The target is the chemotaxis protein CheY from Pseudomonadota.

Target sequence: MYRLMIVDDSMIIRNRISRTTEEQFSVVCMAKNGKEAIDLCKKYQPDIVTIDLTMPEMDGIETIPKLLEVHPSVQILVVSALNDEATGLEALELGASGFLTKPFTENGLLKALNEIVEFIEEED

Starting nanobody, numbered sequentially along the chain: QLQLVESGGGLVQAGGSMRLSCAASRNSNINQMGWHRQAPGKQRELVAKIIGSTTYYADSVKGRFTISRDNTKNTVYLQMNSLKVEDTAVYYCAARLLWKPRGYWGQGTQVTVSS

Here is the predicted structure of the unmutated complex.
């Protein structure tokens, strides 16, 4: 079962993502800001991270390369309320694996995560 | 349809060096390129990747391997120095397009390090 870390400053959003994903993913940790996410990513080495770009303490965009520095194999799904194509493109250019706008549907979240899983599993 | 073609593999003595190349077909939207390897009976593991100009390495190869990319040719290289028997594996090139979360894989090239 793939190991998931959830990064969002909203406990409501963290819990919703956790419930939506629990059948297919093991949620190994949750973080409320980018600084905590980097520390927990180093400790837990998750396969996949969902991350909100607009967290108060450390901008989510700045967190992306730092997660990759401590865990180069990590796959990052950006989840953001900002309907800003330029910010989404920047996240992907920095190494994010996908981008999902809030509000999201349960099917939309699962579809985005399953596409990332297909890359990880990848072979024949 | 993106195609990746690896080259440069073969047999090398421990302590030696080898350079792998991976050429991508005519797609200029490649965001990430990298190398993974799979030894017999083991899971495929990341060796190195390059995103833009930033490089990332597995701990097992840091200081010994260098990834680089020729931006004009969509070609990625892996320079492997101080090779060890445990580096023996099939090495796969991987690429991810900017707009697609799903990646692409080459067919692999065998690297064998003899003692």
């Amino acid at each position: 079962m793939y190991r998931l870390m959830i990064v969002d400053d909203s406990m409501i959003i963290r819990n919703r993502i956790s419930r939506t994903t629990e059948e297919q993913f093991s949620v190994v940790c949750m973080a409320k800001n980018g600084k905590e996410a980097i520390d927990l990513c180093k400790k837990y080495q998750p396969d996949i991270v969902t991350i909100d770009l607009t967290m108060p303490e450390m901008d989510g965009i700045e967190t992306i390369p730092k997660l990759l520095e401590v865990h180069p194999s990590v796959q990052i799904l950006v989840v953001s309320a900002l309907n800003d194509e330029a910010t989404g493109l920047e996240a992907l250019e920095l190494g994010a694996s996908g981008f999902l706008t809030k509000p999201f549907t349960e099917n939309g979240l699962l579809k985005a995560l399953n596409e990332i899983v297909e890359f990880i599993e990848e072979e024949d | 349809q993106l195609q990746l073609v690896e080259s440069g593999g073969g047999l090398v003595q421990a302590g030696g060096s080898m350079r792998l190349s991976c050429a991508a077909s005519r797609n200029s939207n490649i965001n990430q390129m990298g190398w993974h390897r799979q030894a017999p009976g083991k899971q495929r593991e990341l060796v190195a990747k390059i995103i833009g100009s930033t490089t990332y390495y597995a701990d097992s190869v840091k200081g010994r391997f260098t990834i680089s990319r020729d931006n004009t040719k969509n070609t990625v290289y892996l320079q492997m120095n101080s090779l060890k028997v445990e580096d023996t594996a099939v090495y796969y090139c991987a690429a991810r397009l900017l707009w697609k979360p799903r990646g692409y894989w080459g067919q692999g090239t065998q690297v064998t390090v003899s003692s």

All structures and binding effects here are computed, and none has been tested by experiment.

Step 1, N31->I in CDR1, is expected to reduce affinity relative to the starting design. N31 hydrogen-bonds to the backbone of target L92, which an isoleucine side chain cannot do. The variant has no reliable modeled placement, so that bond is only a possible explanation, and the start remains the running best.

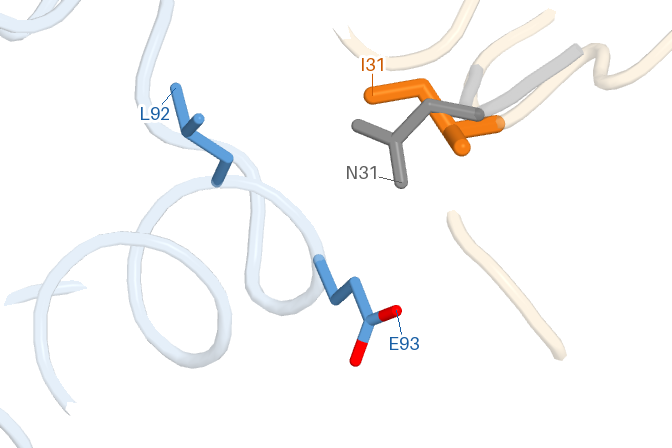
N31->I beside target L92 and E93, with the old side chain gray, the new one orange and target residues blue. Only one of the repeated predictions is pictured each time, with dashes for its possible hydrogen bonds; some don't hold up in repeat predictions, and the text doesn't count them.

Step 2 combines N31->Q + Y56->N + Y104->R and ranks worse. It lengthens the hydrogen-bonding side chain at 31, removes the CDR2 ring lying against target L68, E69 and P72, and adds a charge near target F119. The resulting pose is uncertain, and any of these could be responsible.

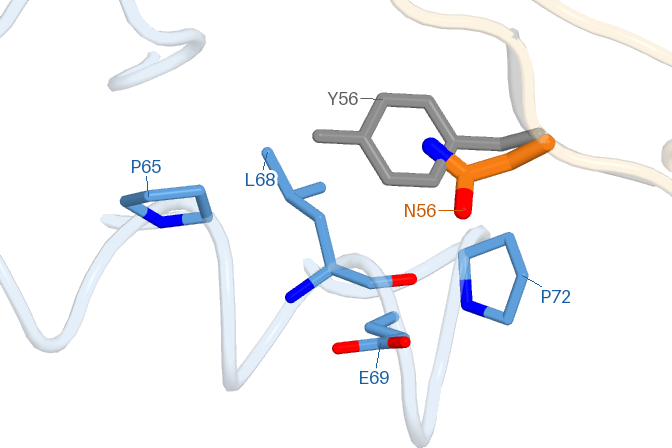
Y56->N, overlaid on the earlier pose, with target P65, L68, E69 and P72.

Step 3, R96->Y + Y104->F in CDR3, gives a predicted loss. R96 hydrogen-bonds to target Q75 and rests against S97 and F119, whereas binder Y104 only grazes F119. That makes the arginine the likelier loss, though the new contacts are unresolved.

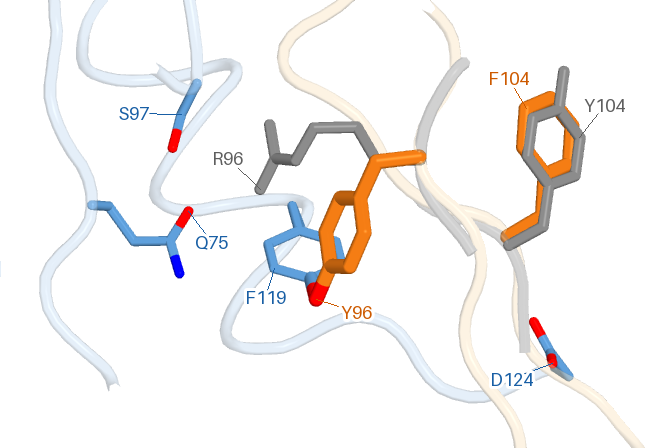
R96->Y + Y104->F with target Q75, S97, F119 and D124.

In step 4, with I51->G + R96->S + L98->V, predicted binding is weaker. Each substitution shrinks a contacting side chain: I51 meets target G95, R96 reaches Q75, S97 and F119, and L98 covers L89, L92 and E93. No dependable pose emerges, and the effects cannot be separated.

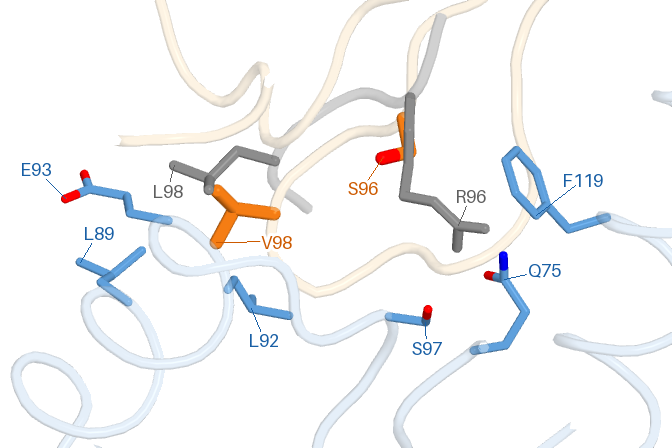
L98->V + R96->S with target Q75, L89, L92, E93, S97 and F119.

Step 5, R96->I + R102->Y, ranks worse. Binder R102 has no consistent contact to lose, while isoleucine at 96 cannot keep the bond to target Q75. Removing positive charge near an acidic surface may also matter, but the complex is too uncertain to tell.

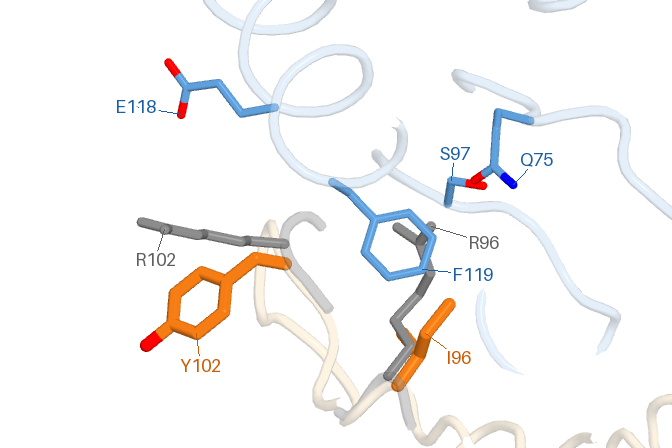
R96->I + R102->Y with target Q75, S97, E118 and F119.

For step 6, I51->W + R96->K + P101->H, predicted affinity is lower. Larger aromatic groups replace the binder residues touching target G95 and E115, and lysine keeps the charge of R96 with less reach. Without a trustworthy pose, crowding and altered hydrogen bonding both remain plausible.

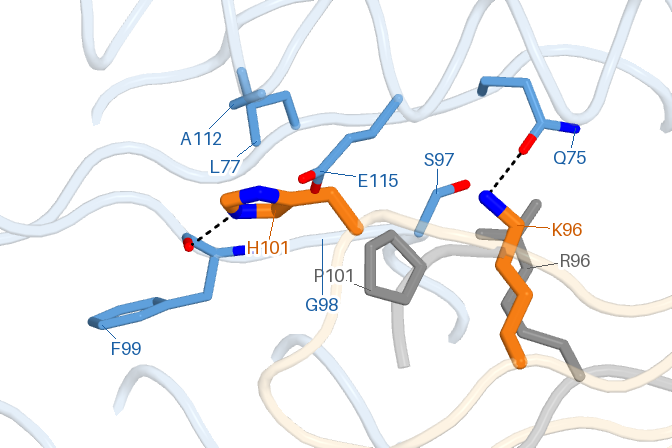
P101->H + R96->K with target Q75, L77, S97, G98, F99, A112 and E115.

Step 7, N31->F, is a predicted loss. As in step 1, a nonpolar side chain replaces the amide bonded to the backbone of target L92, and placement becomes unreliable. The starting interface may depend on that bond.

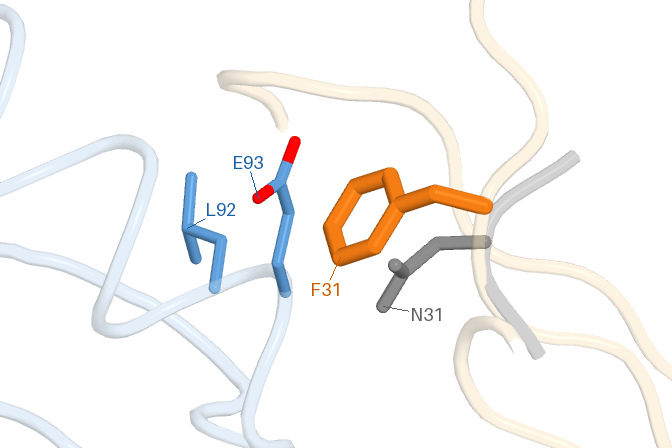
N31->F beside target L92 and E93.

Step 8, Q32->E + G103->A, is expected to reduce affinity. Q32 in CDR1 hydrogen-bonds to the backbone of target G95, while binder G103 just brushes F119. Glutamate cannot donate to a backbone carbonyl as glutamine can, a possible cause that the uncertain model cannot confirm.

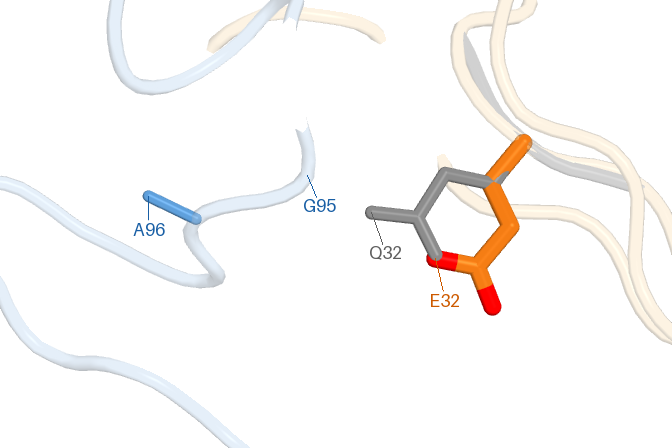
Q32->E, overlaid on the earlier pose, with target G95 and A96.

Step 9, L98->Y + P101->A in CDR3, brings a large predicted gain and becomes the running best. Y98 covers the same helical target residues as leucine did, L89, L92 and E93. A101 keeps the contact with target E115 and adds I116. Elsewhere, binder Q32 gains a hydrogen bond to the backbone of target A96, and binder Y56 loses contact with target P72. Removing proline may let the loop settle closer, but neither substitution is tested alone.

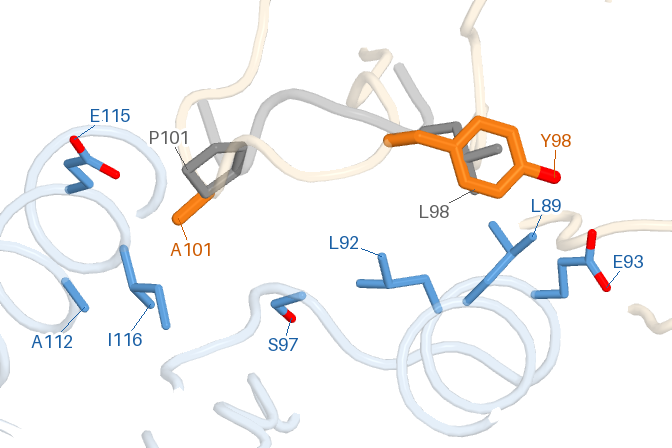
L98->Y + P101->A with target L89, L92, E93, S97, A112, E115 and I116.

Step 10, I51->W in CDR2, ranks far worse than the new running best. I51 sits against target G95, where the lack of a side chain allows a close approach to the backbone. The variant cannot be placed reliably, perhaps because an indole is too bulky there.

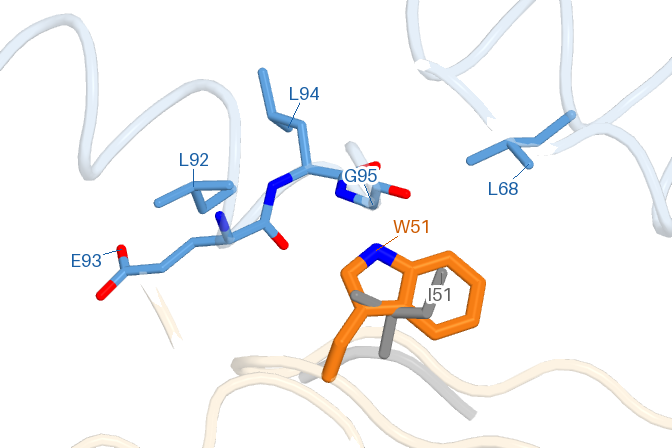
I51->W with target L68, L92, E93, L94 and G95.

With R96->T + G103->L in step 11, predicted binding is much weaker. Threonine is probably too short to span target Q75, S97 and F119 as arginine does. Leucine adds bulk beside F119 and restricts the CDR3 backbone, though its actual position is unresolved.

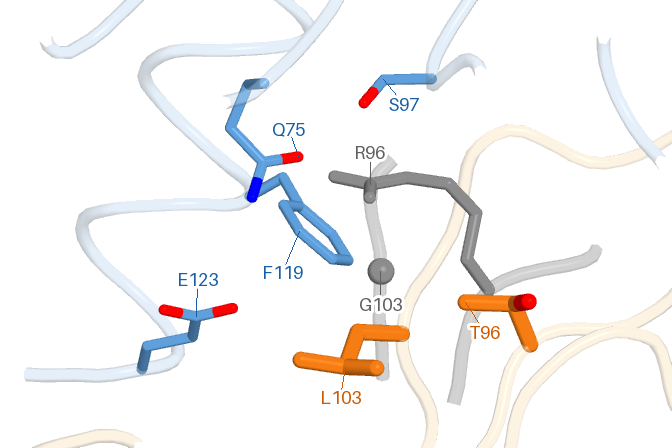
R96->T + G103->L with target Q75, S97, F119 and E123.

Step 12, I51->F + R102->T + G103->L, gives a large predicted loss. Binder R102 and G103 only skim target E115 and F119, respectively, while I51 lies against G95. No convincing pose results. An aromatic at 51 echoes step 10, but the other substitutions may contribute.

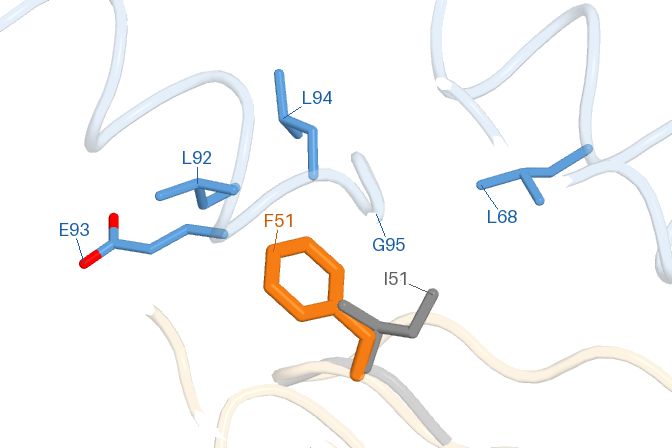
I51->F, overlaid on the earlier pose, with target L68, L92, E93, L94 and G95.

Step 13, Y56->F + R96->H + W99->G, is expected to reduce affinity sharply. W99 spreads over target E85, G88, L89 and L92, a helix surface that glycine cannot cover. Histidine shortens the reach toward target Q75, while phenylalanine retains the ring that meets L68 and E69. The CDR3 changes look more damaging, judging from chemistry alone since the pose is uncertain.

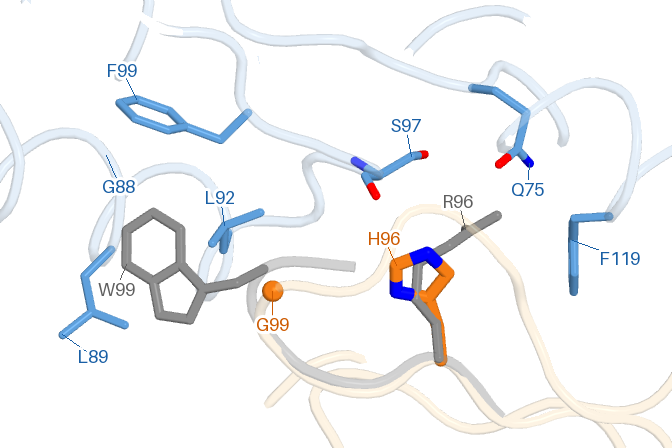
W99->G + R96->H, overlaid on the earlier pose, with target Q75, G88, L89, L92, S97, F99 and F119.

In step 14, N31->I + Q32->E + A101->I, predicted affinity is far lower. The CDR1 amides that bond to the target backbone at L92, G95 and A96 are replaced together, and the side chain facing target E115 and I116 grows. The modeled complex is unreliable and singles out no substitution.

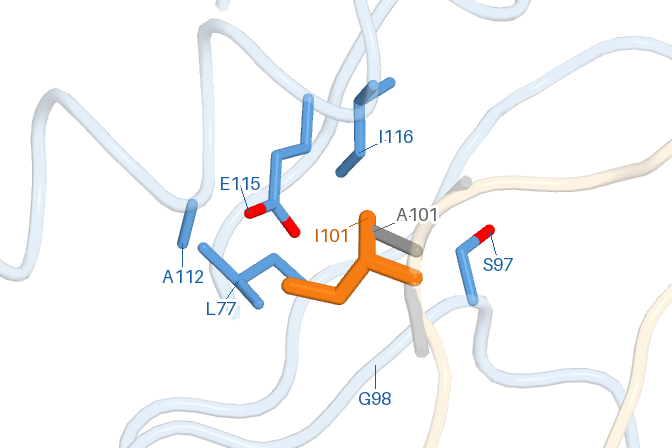
A101->I with target L77, S97, G98, A112, E115 and I116.

Step 15, Y57->V + K100->R + Y104->F, ranks far worse. The original residues make only glancing contact with target P72, S97 and F119, respectively, yet the variant has no settled placement. The contacts do not explain this result.

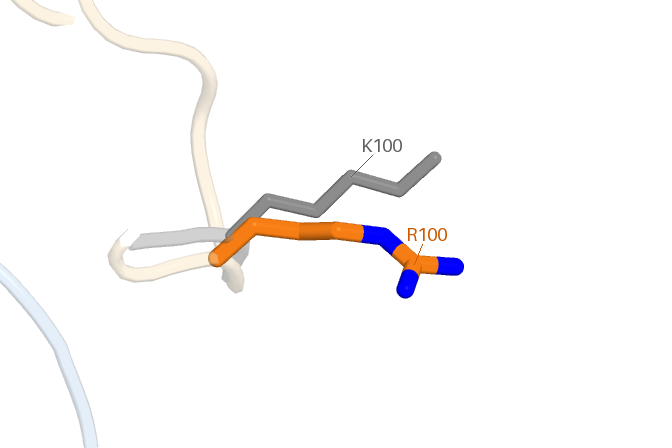
K100->R, with no target residue near enough to draw.

Step 16, Y57->L + G103->L, produces a large predicted loss. Both positions lie at the fringe, near target P72 and F119, and their new contacts cannot be assigned. Every variant with G103->L has fared badly, which suggests that the loop needs glycine's flexibility, although the substitution never appears alone.

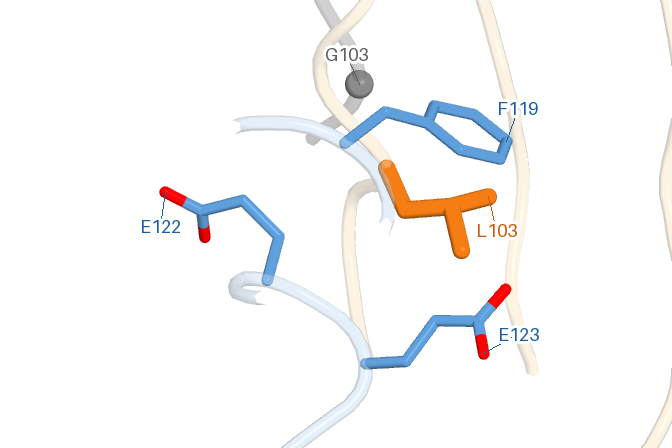
G103->L with target F119, E122 and E123.

After Y57->P + R96->N in step 17, predicted binding is much weaker. Asparagine lacks the charge and length that R96 brings to target Q75, S97 and F119, and proline could distort the backbone next to binder Y56. The pose is too doubtful to distinguish these causes.

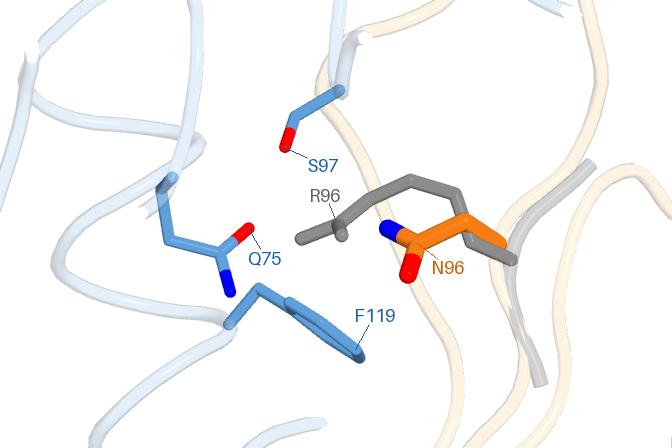
R96->N with target Q75, S97 and F119.

Step 18, Y98->V + K100->Y + A101->I, is expected to enhance affinity and becomes the running best. I101 keeps target E115 and I116 and extends to G98 and A112. V98 trades the tyrosine's packing for light contact with target L89 and L92, and Y100, like the lysine, only grazes S97. Fuller nonpolar packing at 101 is a plausible source of the gain, but it is not isolated, and the same substitution was part of the loss in step 14.

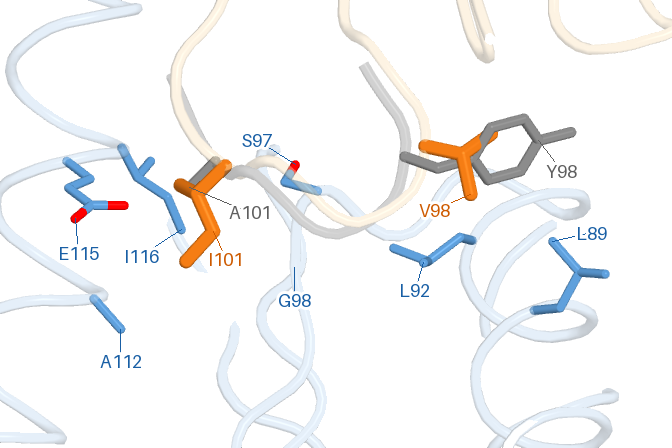
A101->I + Y98->V with target L89, L92, S97, G98, A112, E115 and I116.

Step 19, N31->I, ranks far better and is carried forward. I31 lies against target L92 in place of the asparagine's backbone hydrogen bond. Binder Q32 now bonds to that backbone and also packs against target G95, while binder V98 settles onto target L89. The same substitution lost in step 1, so its value depends on the surrounding sequence. The altered CDR3 may hold the binder well enough for Q32 to take over the polar role, something the glutamate of step 14 would be ill suited to do.

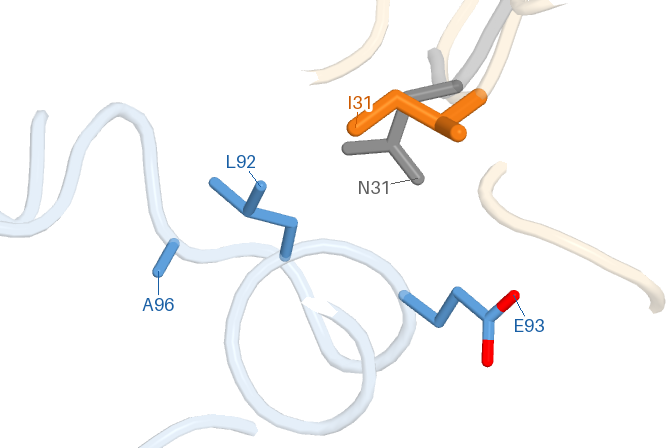
N31->I with target L92, E93 and A96.

The best design overall is that of step 19. It differs from the start by N31->I + L98->V + K100->Y + P101->I, ranks far better, and has a confidently modeled interface.

Final sequence: QLQLVESGGGLVQAGGSMRLSCAASRNSNIIQMGWHRQAPGKQRELVAKIIGSTTYYADSVKGRFTISRDNTKNTVYLQMNSLKVEDTAVYYCAARLVWYIRGYWGQGTQVTVSS

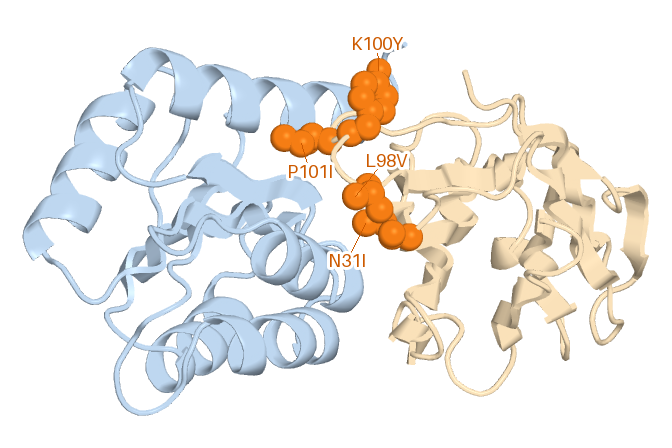
The whole final complex, with the target pale blue, the binder pale orange and side chains that differ from the start as orange spheres.

The predictions favor a binder that hydrogen-bonds to CheY's exposed backbone and lays nonpolar side chains on the neighboring helices. Binder Q32 supplies a neutral amide for the backbone of target L92, G95 and A96, and binder K49 bonds to that of P72. The long side chain of binder R96 bonds to target Q75 and S97 while lying along F119. Every variant replacing it ranks worse, though always with other substitutions present.

Around these polar contacts, the favored design places I31, V98 and W99 on the target helix bearing G88, L89 and L92, and the branched I101 against target G98, A112, E115 and I116. A compact aliphatic residue at 51 suits target G95. The binder's aromatic Y56 covers target L68, E69 and P72, and its W105 meets F119 and E122. Binder L46 touches target P72 and S73, while binder R44 and R102 form salt bridges with target E122 and E118, respectively.

The predictions disfavor tryptophan at 51, and isoleucine or phenylalanine at 31 with the starting CDR3. Less certainly, because the evidence comes from combined substitutions, they also argue against glutamate at 32, replacing Y57, removing the W99 ring and adding a side chain at G103.